# Interface mutations in a minibinder designed against the thioesterase FadM

Target, long-chain acyl-CoA thioesterase FadM from Gammaproteobacteria: MFQITLSVRDYECDMQGIVNNAVYLNYFEHARHEYLHSIGLDFKALLLQNIVLVATRVEVDYKRSLKSGDIFSVTVNIEKSSPIRYVFEQTIMIEDKVMANAKTYVVSLNEHGKPTRFPILEKIS

Starting design, an 81-residue minibinder: SNNGGTRRERLQALIRHLRRKADRILRNFRRYAAEALARAAAGEEPEDEEEAELSFTPDELNRRLDALPRQFDEFLERMAQ

Predicted starting complex, target first:
């Protein structure tokens, strides 16, 4: 399973040293970009093929707070949800503890800005 | 020199082209999404299967769409140095 390691930056935290919930979305997004880059589907490669990926829905379950100085992993798994929609399933972990998990629903847009059945992600399933 | 500048100029032109393409695609999607939300609010059926499968929170989608071109521009400006 693909994963990356990140650390909490002090400016991402409130005055109590706790990471704001909105920042978790940035951690999940960064991991997705690293995953897509690792398989040759970064933003530039997709745009050259007239494709843009967009997240249309995000579901996050916050289980344990991340704090200033924490070092954590972010996993990336992708599944096909429908003919046009893929779901990234991701977990933020410190060792064996689950800190948060997320589902991010993604569609591909064609050059006209419409969601489309593009087999761009089929080669990984 | 002209040769180095010509290659840099072609790269910068490609970057501007990709930037404009991404902006156009995202603007069109915003319009598509707005129309889909308007149909749902009026109790109308989706136009097609793709629209029917969409589920999104407009404010979050707009925030993500607004940020993406700027982040891309900043990256490309650094690479053009």
């Amino acid at each position: 399973m693909f994963q990356i390691t990140l650390s909490v930056r002090d400016y991402e935290c409130d005055m109590q040293g706790i990471v704001n919930n909105a920042v978790y979305l940035n951690y999940f997004e960064h991991a997705r970009h690293e995953y897509l880059h690792s398989i040759g589907l970064d933003f530039k490669a997709l745009l050259l093929q007239n494709i843009v990926l967009v997240a249309t829905r995000v579901e996050v379950d916050y289980k344990r707070s991340l704090k200033s100085g924490d070092i954590f992993s972010v996993t990336v798994n992708i599944e096909k949800s429908s003919p046009i929609r893929y779901v990234f399933e991701q977990t933020i972990m410190i060792e064996d503890k689950v800190m948060a998990n997320a589902k991010t629903y993604v569609v591909s847009l064609n050059e006209h800005g419409k969601p489309t059945r593009f087999p761009i992600l089929e080669k990984i399933s | 020199s002209n040769n180095g500048g010509t290659r840099r100029e072609r790269l910068q032109a490609l970057i501007r082209h990709l930037r404009r393409k991404a902006d156009r695609i995202l603007r069109n999607f915003r319009r598509y999404a707005a129309e889909a939300l308007a149909r749902a609010a009026a109790g109308e059926e989706p136009e097609d299967e793709e629209e029917a499968e969409l589920s999104f929170t407009p404010d979050e989608l707009n925030r993500r769409l607004d940020a993406l071109p700027r982040q891309f521009d900043e990256f490309l400006e650094r690479m053009a140095q």

The site on FadM is largely hydrophobic, running from helical residues F43, L47 and L48 across a sheet bearing V52, V54, V107 and L109. Loops around I84 and from E111 to P115 border it. The binder meets this surface with three helices and the loop between helices 2 and 3. All structures and effects on binding described here are computed, and none has been tested experimentally. Each round introduces mutations into the best design so far.

Round 1. D48P, in the loop before helix 2, is predicted to weaken binding greatly. Binder D48 only grazes target K114, and the mutant cannot be placed reliably, so contacts do not explain the loss. Proline may distort the backbone leading into the helix.

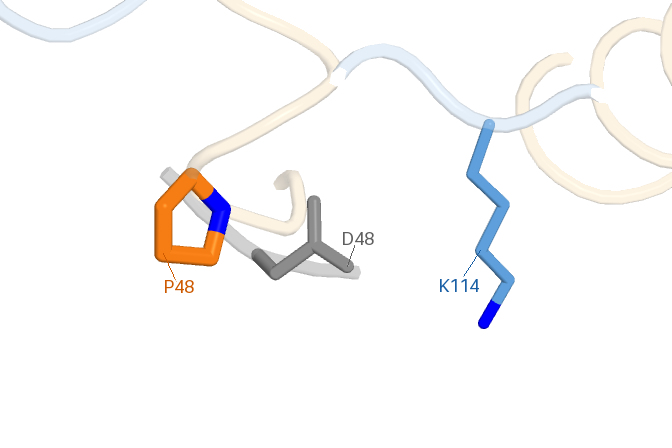
Binder mutation D48P beside target K114, with the old side chain in gray, the new one in orange and the target in blue. Each close-up shows one of several predicted models, with close polar atoms joined by dashes; only those that persist from model to model count as bonds in the text.

Round 2. With I25L in helix 1 and F56T in the loop before helix 3, predicted binding is reduced. Binder I25 originally rests against target V52, L109 and E111, and binder F56 against target T56; the new contacts are uncertain. Either altered branching at position 25 or the smaller, more polar side chain at 56 could be responsible.

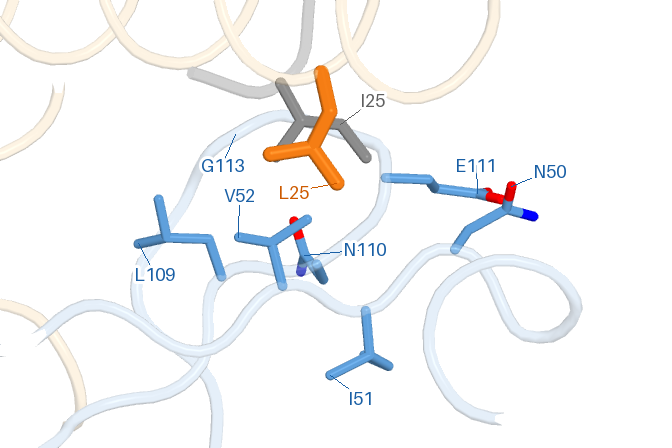
I25L among target residues including V52, L109 and E111.

Round 3. K21S and Y32L in helix 1, with L65T in helix 3, are predicted to weaken binding. Binder K21 hydrogen-bonds to target N50 and the L47 backbone, binder Y32 lies against target K114 and P115, and binder L65 brushes target V54. The mutant has no dependable bound model. Every replacement is smaller and may leave contacts unmade, but their effects cannot be separated.

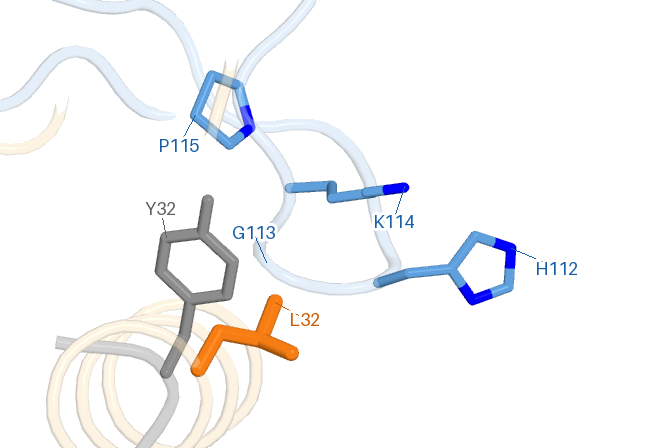
Y32L beside the target loop from H112 to P115.

Round 4. Combining L18F, A22W and F29K in helix 1 sharply reduces predicted binding. Binder L18 and A22 originally meet the target helix around L47, while binder F29 covers target V54, L109, G113 and P115. The mutant's placement is unresolved, though crowding near L47 and a charge against the hydrophobic sheet are both plausible costs.

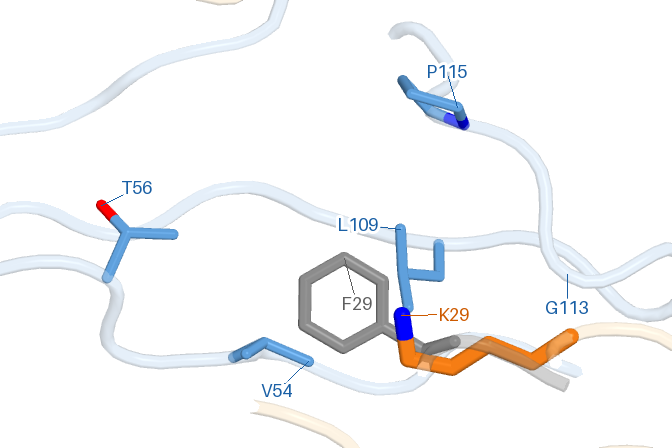
F29K with target V54, T56, L109, G113 and P115.

Round 5. L18F alone is predicted to weaken binding. The original leucine nestles against target L47 and L48, whereas the phenylalanine variant finds no convincing fit, perhaps because a rigid ring is too bulky here. The loss is smaller than in round 4, suggesting that A22W, F29K or both add to the damage there.

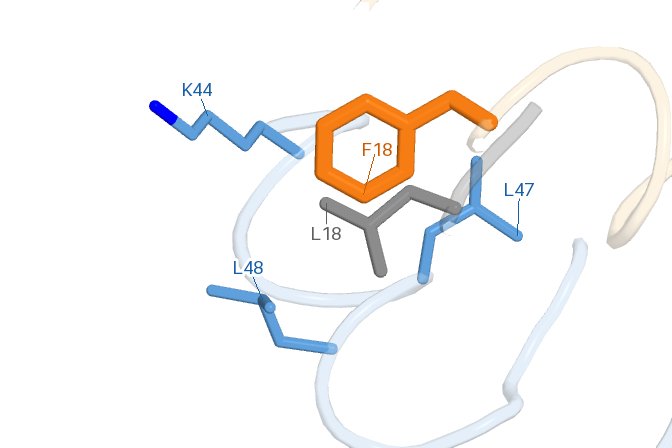
L18F beside target K44, L47 and L48.

Round 6. With F29E in helix 1, E50L in helix 2 and S55Q in the following loop, predicted binding is greatly reduced. The mutations remove the ring lying on the target sheet, a glutamate touching target I84 and P115, and a serine hydrogen-bonded to target R57. The new contacts cannot be assigned. As in round 4, a charge at binder position 29 accompanies a large loss, although neither round isolates it.

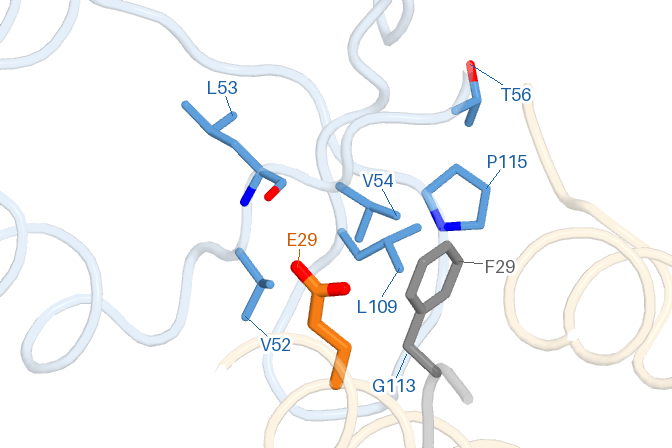
F29E among target residues including V54, L109, G113 and P115.

Round 7. Y32E, in helix 1, is predicted to weaken binding severely. Tyrosine offers a broad face to target K114 and P115, and the glutamate variant has no well-defined bound position. Although glutamate could in principle pair with the lysine, the result suggests that nonpolar contact with this loop matters more.

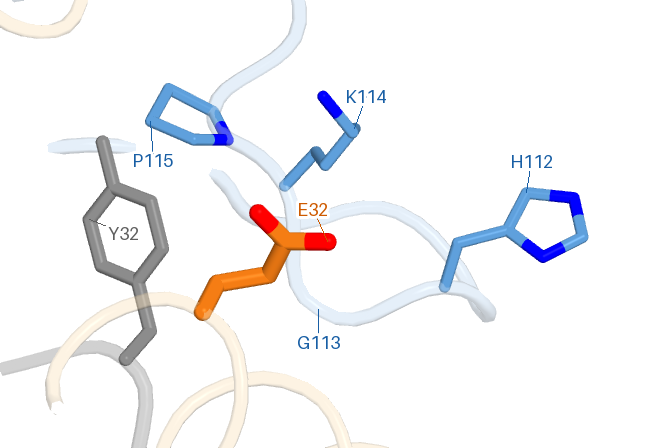
Y32E with target H112, G113, K114 and P115.

Round 8. L18D, in helix 1, reduces predicted binding. A short, charged side chain replaces the leucine against target L47 and L48, leaving the complex poorly defined. Together with round 5, this suggests that the position needs both hydrophobicity and a shape close to that of leucine.

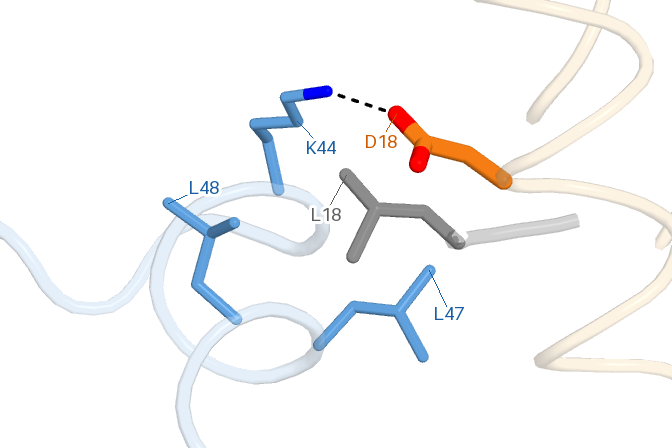
L18D beside target K44, L47 and L48.

Round 9. With I25K in helix 1, predicted binding is reduced. Isoleucine contacts target V52, L109 and E111; where the lysine would lie is unclear. Any attraction to E111 probably fails to repay the cost of placing a charge beside the valine and leucine.

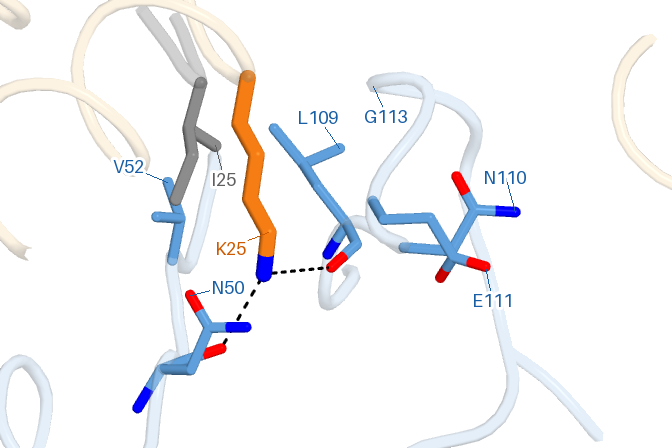
I25K among target residues including V52, L109 and E111.

Round 10. The helix 1 pair L26S and Y32W is predicted to weaken binding, so the starting design remains the best design so far. Binder L26 only skims target V52, V54 and L109, while binder Y32 leans on target K114 and P115. The mutant gives no trustworthy arrangement. Serine might loosen the binder's own fold, or tryptophan might be too large for the target loop.

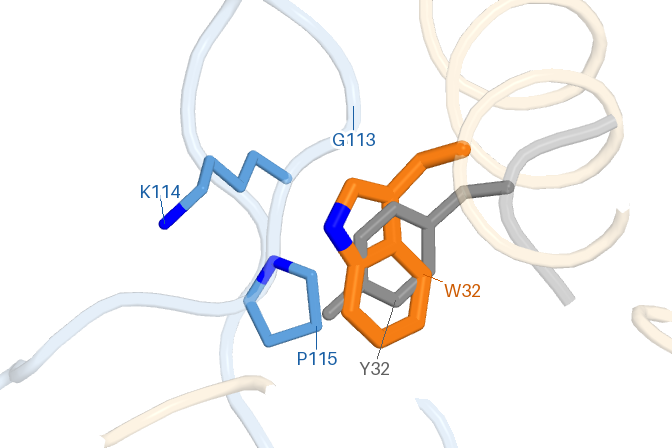
Y32W beside target G113, K114 and P115.

Round 11. L76F, in helix 3, is predicted to strengthen binding greatly and is carried forward. Leucine has no persistent contact with the target, whereas phenylalanine reaches target F43. Contact between the aromatic rings plausibly anchors this end of the helix, outweighing the loss of a backbone hydrogen bond between binder E53 and target R85.

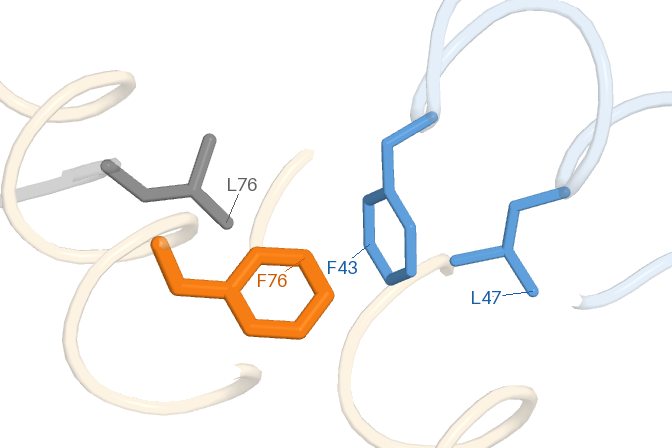
L76F with target F43 and L47, the previous binder superimposed on the new pose.

Round 12. K21R, in helix 1, reduces predicted binding relative to the L76F design and is not kept. Like lysine, arginine lies against target L47 and N50 and hydrogen-bonds to N50 and the L47 backbone. Binder F76 also gains contact with target L47. These contacts do not account for the decline.

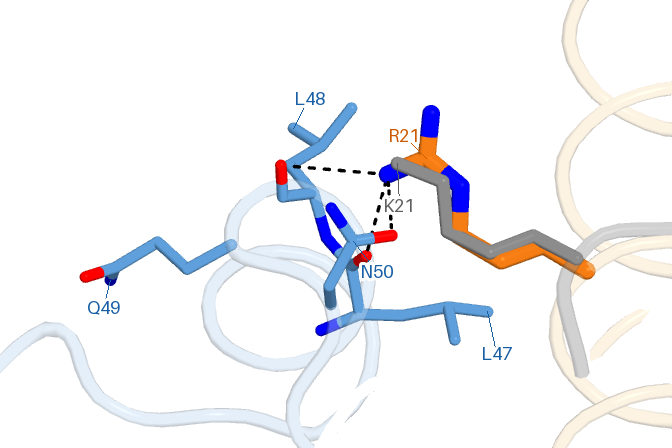
K21R beside target L47, L48, Q49 and N50.

Round 13. With A34G in helix 1 and R64I in helix 3, predicted binding is improved, and both are retained. Position 34 has no lasting target contact before or after. Binder R64, salt-bridged to target E29 in the starting design, by now rests on target V54; isoleucine touches both V54 and V107, and probably suits these valines better than a charged side chain does. The binder also shifts: its E53 and S55 form backbone hydrogen bonds with target R85, and its L54 meets target P83. Binder K21, A22 and F29 lose their packing against target N50, L47 and L109, respectively. Neither mutation can be credited alone.

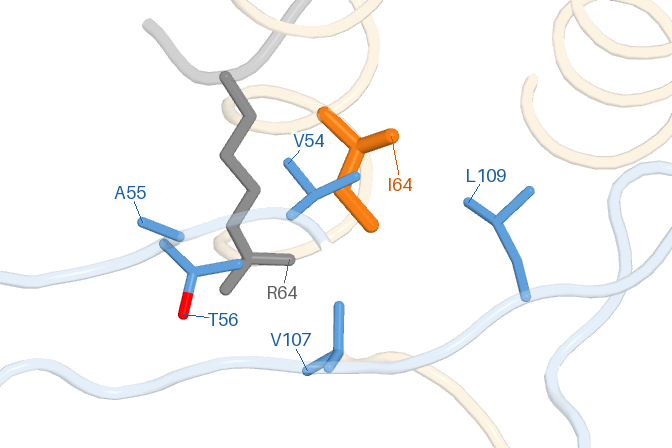
R64I with target V54, A55, T56, V107 and L109.

Round 14. N28Y, in helix 1, leaves predicted binding essentially unchanged and is not adopted. Tyrosine preserves the contact with target H112 but gives up asparagine's hydrogen bond to the target E111 backbone. Elsewhere, binder F29 and I64 gain contact with target L109 and T56, respectively, while binder R63 approaches the similarly charged target R57. The gains and costs may cancel.

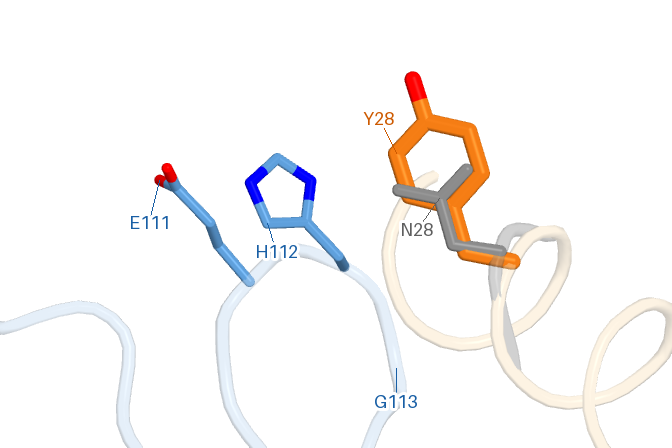
N28Y beside target E111, H112 and G113.

Round 15. R24A and A36Q in helix 1, with F56L in the loop before helix 3, are predicted to strengthen binding, and all are carried forward. At this stage, positions 24 and 36 make no sustained target contact with either side chain. Binder F56 has come to lie against target I84, V107, L109 and P115; leucine keeps all but L109, which binder F29 now touches. Binder E53 trades its backbone hydrogen bond with target R85 for a salt bridge to R117, binder I64 gains target T56, and binder L54 leaves target P83. A smaller hydrophobe at 56 may let the interface settle, but its contribution is not isolated.

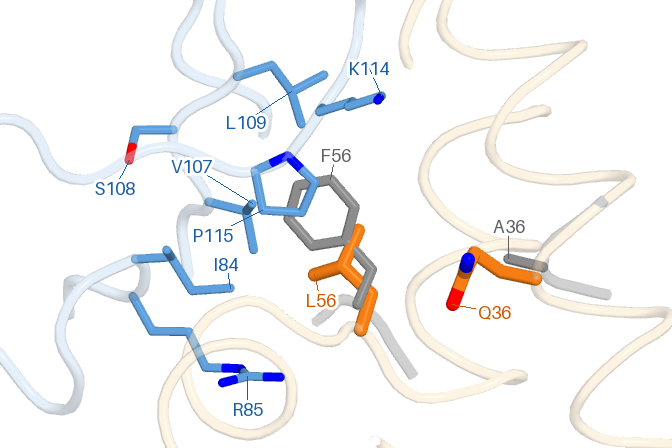
F56L and A36Q with target residues including I84, V107, L109 and P115.

Round 16. F29V in helix 1, with F75H and F76H in helix 3, reduces predicted binding, and the set is discarded. Binder V29 keeps target G113 but loses L109, and binder H75 keeps target F43 but loses K44. Binder F76 by now only brushes target L47, and histidine there makes no stable contact. Binder L68 and Q71 also lose their hold on target V54 and F43, respectively. New contacts from binder Y32, I64 and M79 apparently do not compensate for the smaller or more polar replacements.

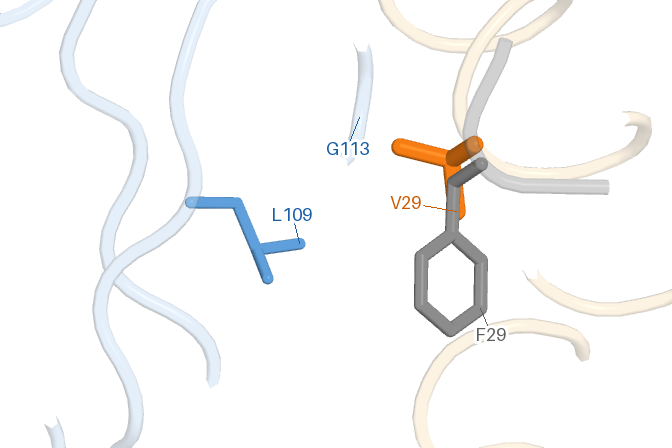
F29V beside target L109 and G113.

The best design overall comes from round 15. It carries R24A, A34G, A36Q, F56L, R64I and L76F, its interface is modeled with confidence, and its predicted binding is greatly improved over the start.

Final design: SNNGGTRRERLQALIRHLRRKADAILRNFRRYAGEQLARAAAGEEPEDEEEAELSLTPDELNRILDALPRQFDEFFERMAQ

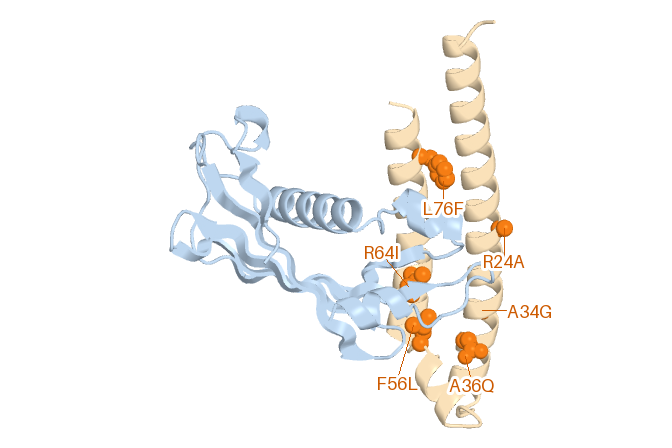
The final complex, with the target in pale blue, the binder in pale orange and side chains that differ from the start as orange spheres.

Against FadM, the predictions favor a closely fitted hydrophobic face with polar contacts around it. On binder helix 1, this means leucine at 18 against target L47 and L48, isoleucine at 25 against target V52, phenylalanine at 29 against target L109, and tyrosine at 32 against target K114 and P115. Aliphatic residues at binder positions 56, 64 and 68 cover target I84, V107 and V54, although the evidence for 29, 56 and 64 comes from combined mutations, and that for 68 from contacts alone. Phenylalanines suit the end of helix 3 near target F43: L76F gives the clearest predicted gain, even though binder F72 and F75 hold that contact in the final model. At the edges, binder K21 and N28 hydrogen-bond to target N50 and the E111 backbone, binder E50 and E53 pair with target R117, and binder E60 pairs with target R85.

The predictions disfavor aspartate or phenylalanine at binder position 18, arginine at 21, lysine at 25, glutamate at 32 and proline at 48. More tentatively, they argue against a charged or smaller residue at 29 and against histidines in place of the phenylalanines at 75 and 76.